The target was DNA-damage-inducible protein I from Enterobacterales.

Target sequence: MLYVEVTIDKKKELPKGALSALAVEFNKRLQSKFPDIEATIRMAGIDKLSVRNGTADDKDVIEQILQETWESADDWFF

Starting minibinder sequence: GEEEEEEEKEEIRKLFILAIGAKTKEEVDKYIDLLFEKYKLSSGTLIEYIEIYREIAKEEGEYNEEIEKYIEKLIIKFLYLLFKLSQ

This is the structural model for those sequences.
């Protein structure tokens, strides 16, 4: 099982509902590529993407999915 | 003066709107780079300009839900840039 954690610096102000909407959409896209994956997004002290139980290639794909998800906010943040 | 400050705020608004409406990553990056280079915005001050813009729109009666959604989407795209740079 792949475990993904995204932390966002807690000093940044996300628009209302953006954190939860991003988490929902990111998990949806991840699960279309990795049938056995779980991702969490939370506020913390730094911006970081962490992947556990995956290869370096898995991390590259996951990072690309995060970028595409975040950059396509028009598709999921209304 | 105040007149020059208003023209600067309007140009910043125009660049943000162009960045939101851009169809390619290269165009988005171009407009964001112009904001940083032309107006000397640091990573931390862009959010402050967005808040000033929101306040002015409210005071002038031009603020609406559609403009707020453009602002929020720009904030989201800008926060990804900050996330990427911190990696």
């Amino acid at each position: 099982m792949l475990y993904v954690e995204v932390t966002i610096d807690k000093k940044k102000e996300l628009p209302k509902g953006a954190l939860s909407a991003l988490a929902v959409e990111f998990n949806k896209r991840l699960q279309s590529k990795f049938p056995d994956i779980e991702a969490t997004i939370r506020m913390a002290g730094i911006d970081k993407l962490s992947v556990r139980n995956g290869t370096a290639d898995d991390k590259d794909v996951i990072e690309q999915i995060l970028q595409e998800t975040w950059e396509s906010a028009d598709d999921w943040f209304f | 003066g105040e007149e020059e400050e208003e023209e600067e705020k309007e140009e910043i608004r125009k660049l943000f709107i162009l960045a939101i409406g851009a169809k390619t990553k290269e165009e988005v990056d171009k407009y964001i780079d112009l904001l940083f280079e032309k107006y000397k915005l640091s990573s931390g001050t862009l959010i402050e300009y967005i808040e000033i813009y929101r306040e002015i729109a409210k005071e002038e009666g031009e603020y609406n839900e559609e403009i707020e959604k453009y602002i929020e989407k720009l904030i989201i795209k800008f926060l990804y840039l900050l996330f990427k740079l911190s990696q």

All structures and effects on binding described here were computed predictions, not measurements.

## Round 1: Y80→G

The binder's Y80, in helix 4, had no dependable contacts because the starting design could not be placed reliably on the target. Engineered into that design, Y80→G was predicted to tighten binding, and the variant became the incumbent. G80 lay just within reach of target Q67 and W70. Removing the bulky ring probably let the helix settle against the target.

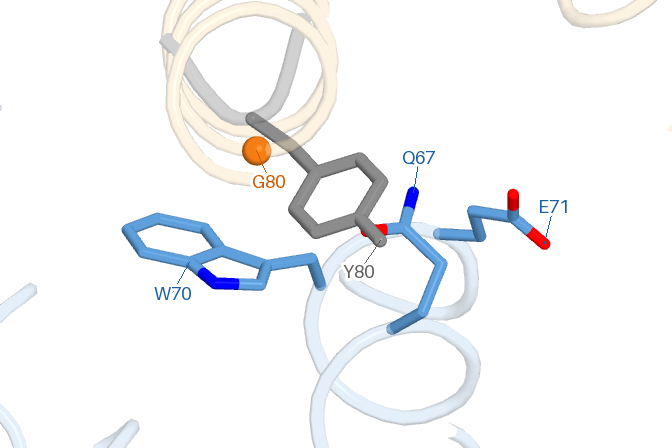
Y80→G near target Q67, W70 and E71, with the old side chain gray, the new residue orange and target residues blue, as in all close-ups. Each close-up shows one of several predicted models, with close polar atoms joined by dashes; only those that persist from model to model count as bonds in the text.

## Round 2: K25→N

The binder's K25, in helix 2, grazed target E71 and S72. The computed entry for K25→N showed no change from the incumbent, and the edit was not kept. N25 only brushed target D74, suggesting that this peripheral position contributed little.

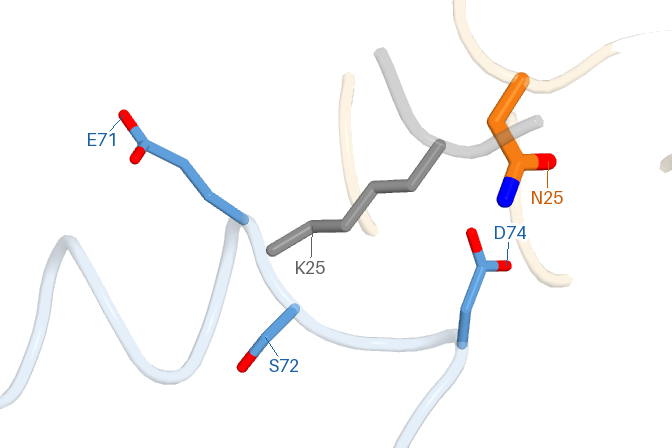
K25→N with target E71, S72 and D74.

## Round 3: K84→R

The binder's K84, in helix 4, rested against target Q67. K84→R left predicted binding flat, and lysine stayed. Arginine kept that contact and added a salt bridge to target E71, perhaps too exposed to water to bring a net gain.

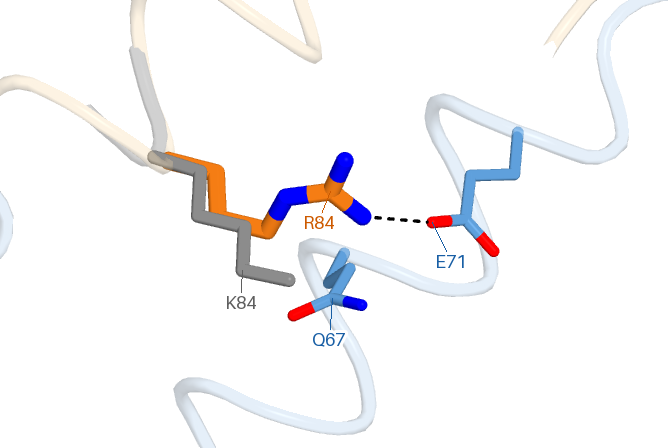
K84→R with target Q67 and E71.

## Round 4: K25→H/K73→V/I75→M/F83→Q

The binder's K25 grazed target E71 and S72. In helix 4, K73 lay against target D74 and F77, I75 against P15, and F83 among V6, D47, K48, L49 and L66. Compared with the incumbent, the variant was judged far worse in modelled binding and was discarded. It had no reliable placement. A polar glutamine in phenylalanine's largely hydrophobic site was a plausible cause, though the edits could not be separated.

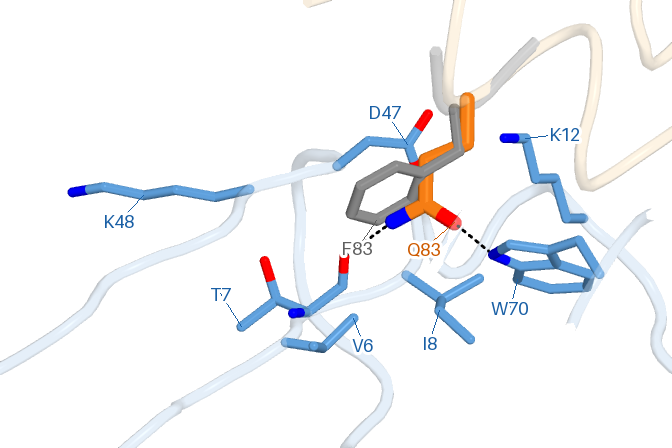
F83→Q with target V6, T7, I8, K12, D47, K48 and W70.

## Round 5: K84→Q

This edit removed the charge from the binder's K84, which leaned on target Q67. K84→Q was predicted to preserve binding, and the incumbent stood. Glutamine still met target Q67 and also hydrogen-bonded to it. With lysine, arginine and glutamine performing alike, positive charge seemed unnecessary here.

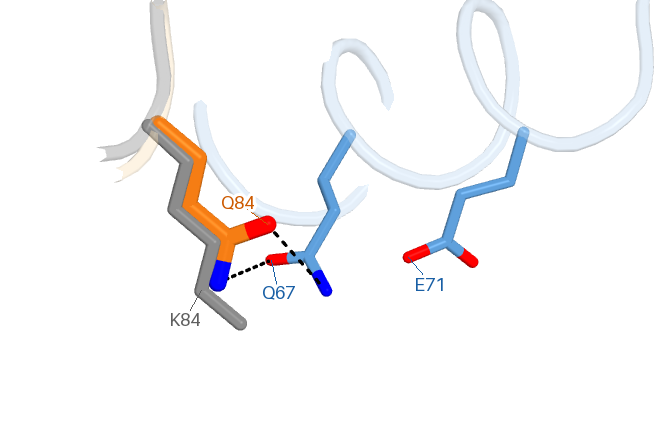
K84→Q with target Q67 and E71.

## Round 6: K25→L/I75→L/L82→Y/Q87→W

The binder's K25 skimmed target E71 and S72, while I75 met target P15 and L82 met K12. The binder's terminal Q87 lay against target K48 and hydrogen-bonded to the backbone of D47 and L49. The predicted entry was a large regression, and the set was dropped. No trustworthy complex emerged. The two new aromatic side chains may have crowded this end of the interface, but neither was tested alone.

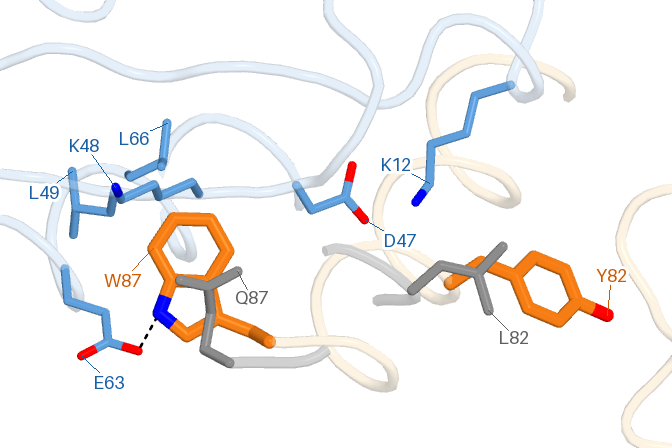
Q87→W and L82→Y with target K12, D47, K48, L49, E63 and L66.

## Round 7: K25→S/Y53→L/L81→V/K84→R

The binder's Y53, in helix 3, had no lasting target contact. Its K25 grazed target E71 and S72, its L81 brushed target Q67, and its K84 rested on that same glutamine. Computed binding was flat against the incumbent, so none of these edits went forward. R84 still met target Q67, while S25, L53 and V81 held no contact. There was apparently little to lose at these positions.

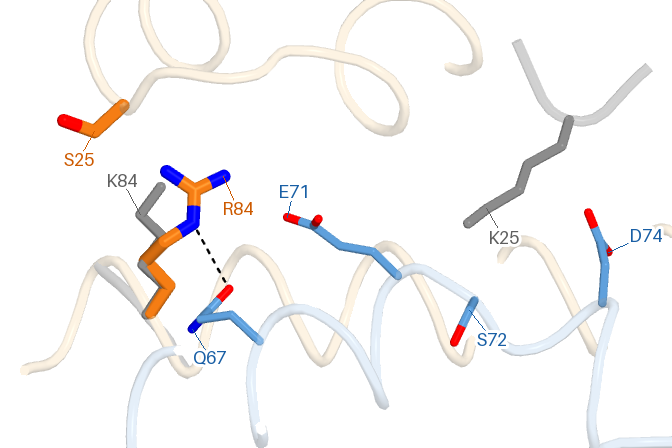
K84→R and K25→S with target Q67, E71, S72 and D74.

## Round 8: Q87→I

The binder's Q87 hydrogen-bonded to the backbone of target D47 and L49 and touched K48. The Q87→I variant was judged equivalent in predicted binding and was not adopted. Isoleucine lost those bonds but nestled against target D47, K48 and E63. Binder S86 gained a hydrogen bond to target D47, and binder F83 traded target L49 for I8. The gains and losses may have cancelled.

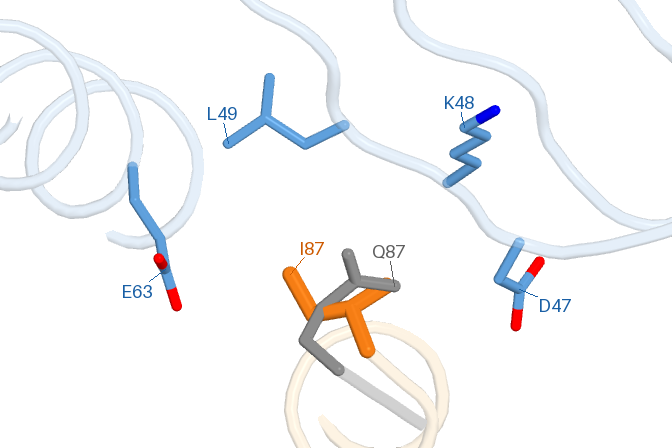
Q87→I with target D47, K48, L49 and E63.

## Round 9: L82→V

The binder's L82, in helix 4, lay against target K12. Engineered into the incumbent, L82→V was expected to preserve binding, and leucine was retained. Valine reached the same lysine, so a shorter aliphatic side chain appeared sufficient.

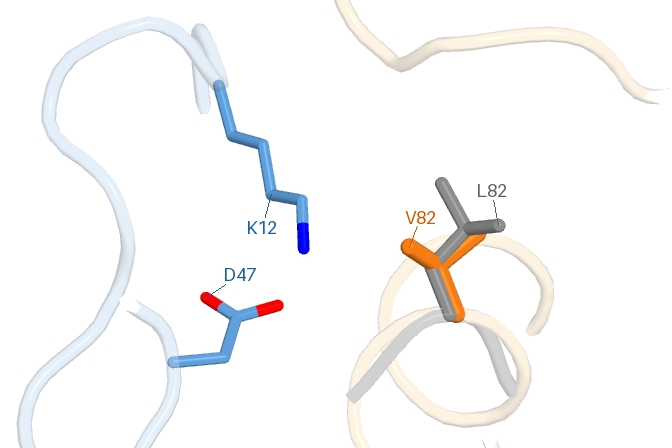
L82→V with target K12 and D47.

## Round 10: E72→Y/I76→M/L79→I/F83→K

All these edits fell in binder helix 4. E72 met target P15 and F77; I76 sat among target P15, A18, W70, A73, W76 and F77; L79 touched target K12, L14 and W70; and F83 filled the site around target V6, L49 and L66. The modelled entry was a steep regression, and the incumbent remained. The variant could not be docked with confidence. Lysine at 83 would have put a charge among hydrophobic residues and beside target K48, although the other edits may also have contributed.

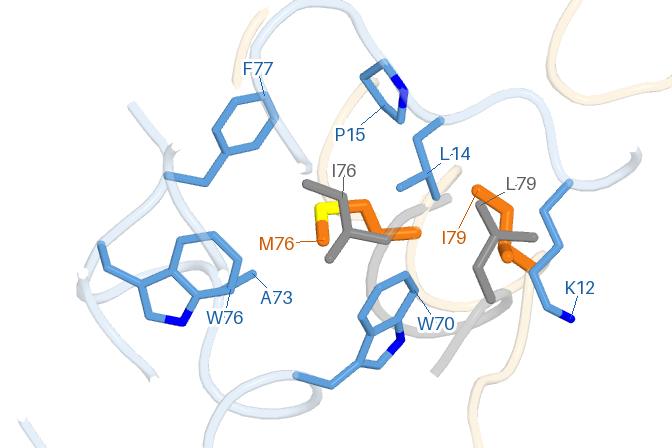
I76→M and L79→I with target K12, L14, P15, W70, A73, W76 and F77.

## Round 11: S43→N/I50→M/K73→R/L79→A

In binder helix 3, S43 grazed target K12 and I50 had no persistent contact. In helix 4, K73 met target D74 and F77, and L79 met target K12, L14 and W70. Predicted binding went up, and the whole set entered the incumbent.

N43 lay against target K12 and hydrogen-bonded to the backbone of K11. R73 added contact with target A73, a salt bridge to D74 and a hydrogen bond to the backbone of F77. A79 kept target K12 and W70 but lost L14, and M50 stayed off the interface. The new polar bonds plausibly helped, since arginine's guanidinium can engage a carboxylate and a backbone carbonyl together, but no single edit could be credited.

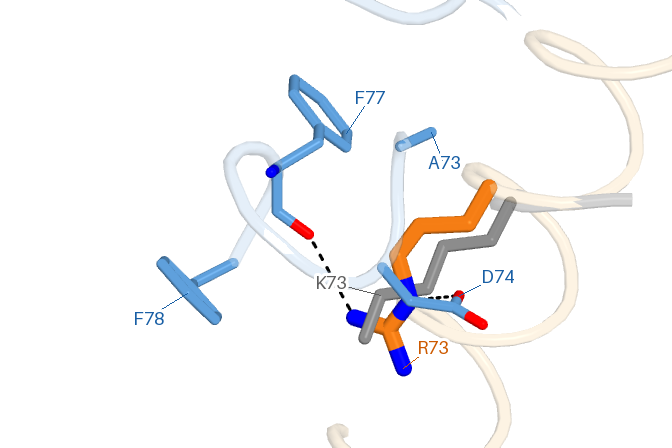
K73→R with target A73, D74, F77 and F78.

## Round 12: E72→N/R73→Q/L81→F/F83→N

The binder's E72 met target P15 and F77, R73 bonded to target D74 and F77, and L81 brushed target Q67. Binder F83 occupied its usual site, now including target W70. The variant was judged far worse than the incumbent in computed binding and was set aside. Its position on the target became uncertain. Losing both the arginine's charge and the phenylalanine's ring could have loosened the helix at either end.

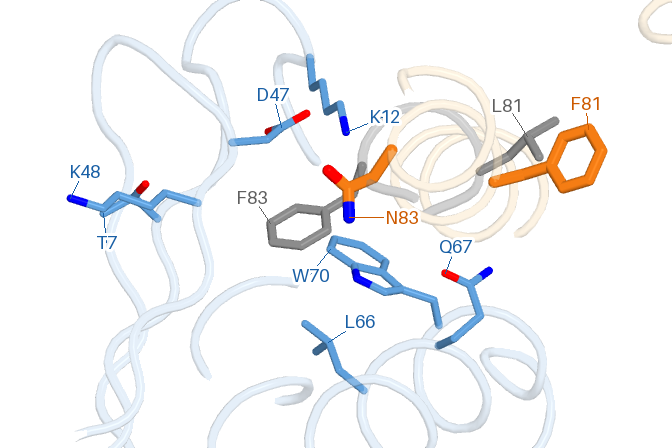
F83→N and L81→F with target T7, K12, D47, K48, L66, Q67 and W70.

## Round 13: L35→I

The binder's L35, in helix 2, made no sustained contact with the target. L35→I was predicted to tighten binding and was carried forward. Isoleucine made no such contact either, so the interface did not explain the gain; a change in the binder's internal packing was one possibility.

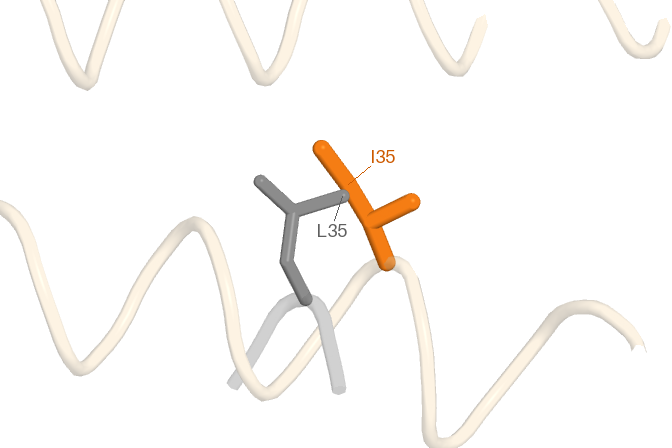
L35→I, with no target residue near enough to draw.

## Round 14: E72→K

This edit reversed the charge of the binder's E72, which lay against target P15 and F77. The predicted entry showed no change from the incumbent, and glutamate stayed. Lysine kept both contacts. Elsewhere, binder F83 gained target I8, and binder K77 lost a salt bridge to target D74. The aliphatic stem shared by glutamate and lysine probably mattered more than the charge.

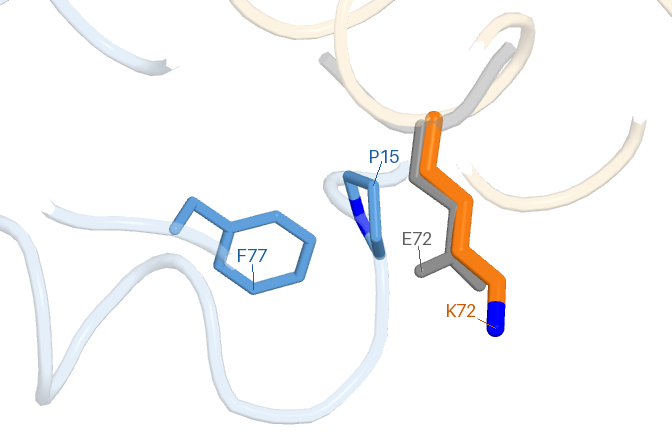
E72→K with target P15 and F77.

## Round 15: E72→G

Here the binder's E72 lost the side chain that met target P15 and F77. E72→G sent modelled binding down and was rejected. Glycine scarcely reached either residue, and binder D29 came close to the like-charged target D74. Alongside the lysine result, this suggested that position 72 needed a side chain to cover those rings. Glycine may also have destabilized the helix.

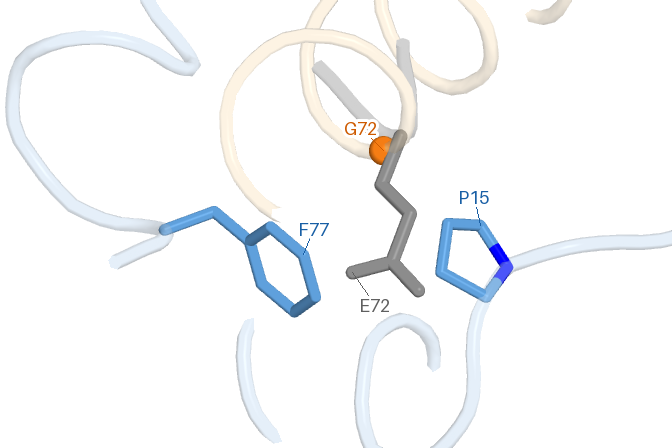
E72→G with target P15 and F77.

## Round 16: K69→L/G80→W/F83→V/Q87→F

The binder's K69 touched target F78 and hydrogen-bonded to its backbone, and G80 grazed target W70. Binder F83 sat among target V6, D47, K48, L49, L66 and W70, while Q87 bonded to the backbone of target D47 and L49. Predicted binding was judged far worse, leaving the incumbent in place. No dependable arrangement was found. Renewed bulk at 80, an underfilled site at 83 and lost hydrogen bonds were all possible causes.

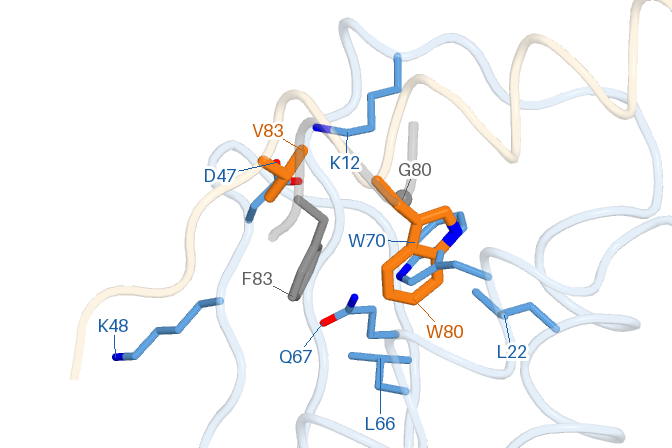
F83→V and G80→W, laid onto the earlier design's pose, with target K12, L22, D47, K48, L66, Q67 and W70.

## Round 17: I76→F

The binder's I76 sat in the hydrophobic patch formed by target P15, A18, W70, A73, W76 and F77. I76→F was predicted to preserve binding and was not taken up. Phenylalanine added target L22 and F78 and a backbone hydrogen bond to W70, but gave up F77. Binder N43 gained a hydrogen bond to target D9, while binder K25 lost a salt bridge to target D74 and binder K69 and E72 each lost packing. The patch seemed to accommodate the ring at the expense of other contacts.

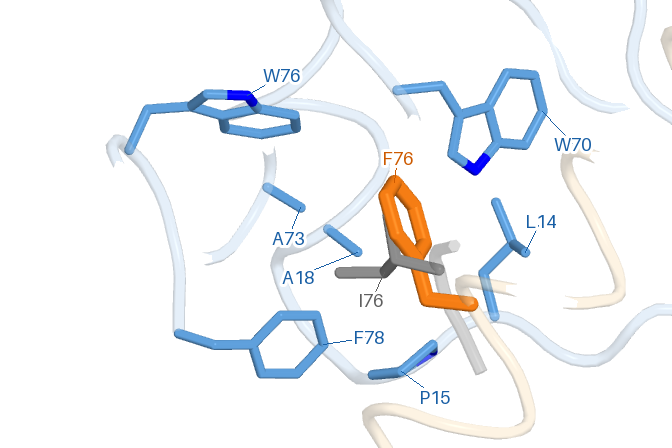
I76→F with target L14, P15, A18, W70, A73, W76 and F78.

## Round 18: G80→F/L82→Y/F83→L/Q87→L

The binder's G80 grazed target W70, and L82 skimmed target K12 and D47. Binder F83 filled the site around target V6, L49 and L66, and Q87 bonded to the backbone of target D47 and L49. The computed entry was a large regression, and the edits were discarded.

The binder shifted on the target. F80 took over much of the patch that I76 had occupied, L83 touched only target K12 and W70, Y82 lost contact, and L87 lay against target D47, K48, L49 and E63. A ring at 80 may have pushed the helix out of register, though that edit was not isolated.

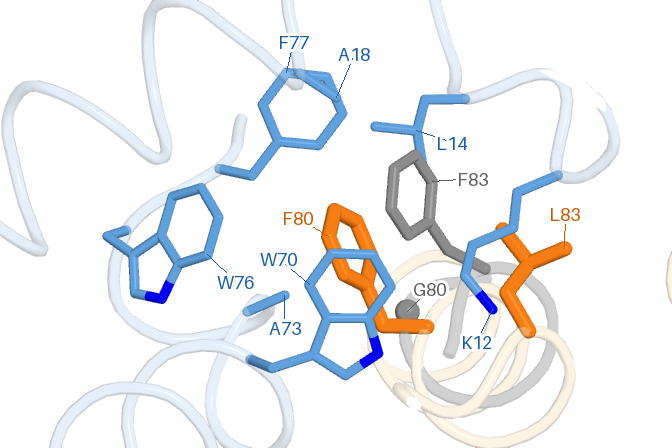
F83→L and G80→F, with the old binder laid onto the new pose, near target K12, L14, A18, W70, A73, W76 and F77.

## Round 19: G44→S

The binder's G44, in helix 3, had no regular contact with the target. G44→S raised predicted binding over the incumbent and was kept. Serine also stayed clear of the target, so contacts offered no explanation. It may have steadied the helix by being less flexible than glycine.

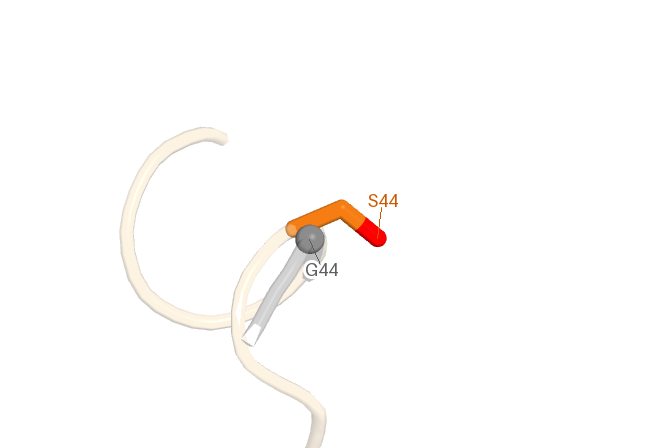
G44→S, with no target residue close enough to show.

## The resulting design

The best design carried L35→I/S43→N/G44→S/I50→M/K73→R/L79→A/Y80→G. Its predicted binding was far better than that of the start, and its interface was modelled with confidence.

Final sequence: GEEEEEEEKEEIRKLFILAIGAKTKEEVDKYIDLIFEKYKLSNSTLIEYMEIYREIAKEEGEYNEEIEKYIERLIIKFAGLLFKLSQ

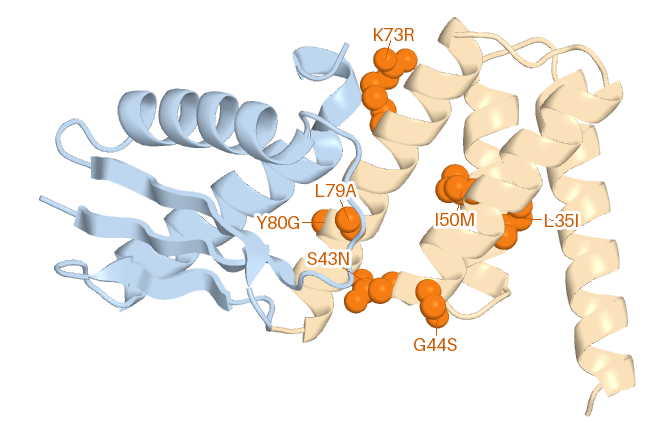
The whole final complex, with the target pale blue, the binder pale orange and the side chains that differ from the start as orange spheres.

## What the target wanted

The predictions favored an interface carried by binder helix 4, with hydrophobic side chains at 76 and 83. Isoleucine or phenylalanine at 76 suited the patch around target P15, W70 and W76, and F83 filled the site by target V6, L49 and L66. Every variant lacking F83 fared far worse, though always with other edits. Between them, binder A79 and G80 faced target W70, and glycine at 80 was the edit that first gave a reliable pose. Position 72 favored a long side chain of either charge over target P15 and F77.

Polar contacts lined the edges. Binder R73, K77 and K25 paired with target D74, while binder K69 bonded to target F78, N43 to K12, S86 to D47, and Q87 to the backbone of D47 and L49. Binder positions 25, 82, 84 and 87 each tolerated a substitution with little predicted effect, and I35 and S44 helped without touching the target.

The predictions argued against aromatic bulk at 80 and glycine at 72 and, less directly, against polar, charged or smaller replacements for F83.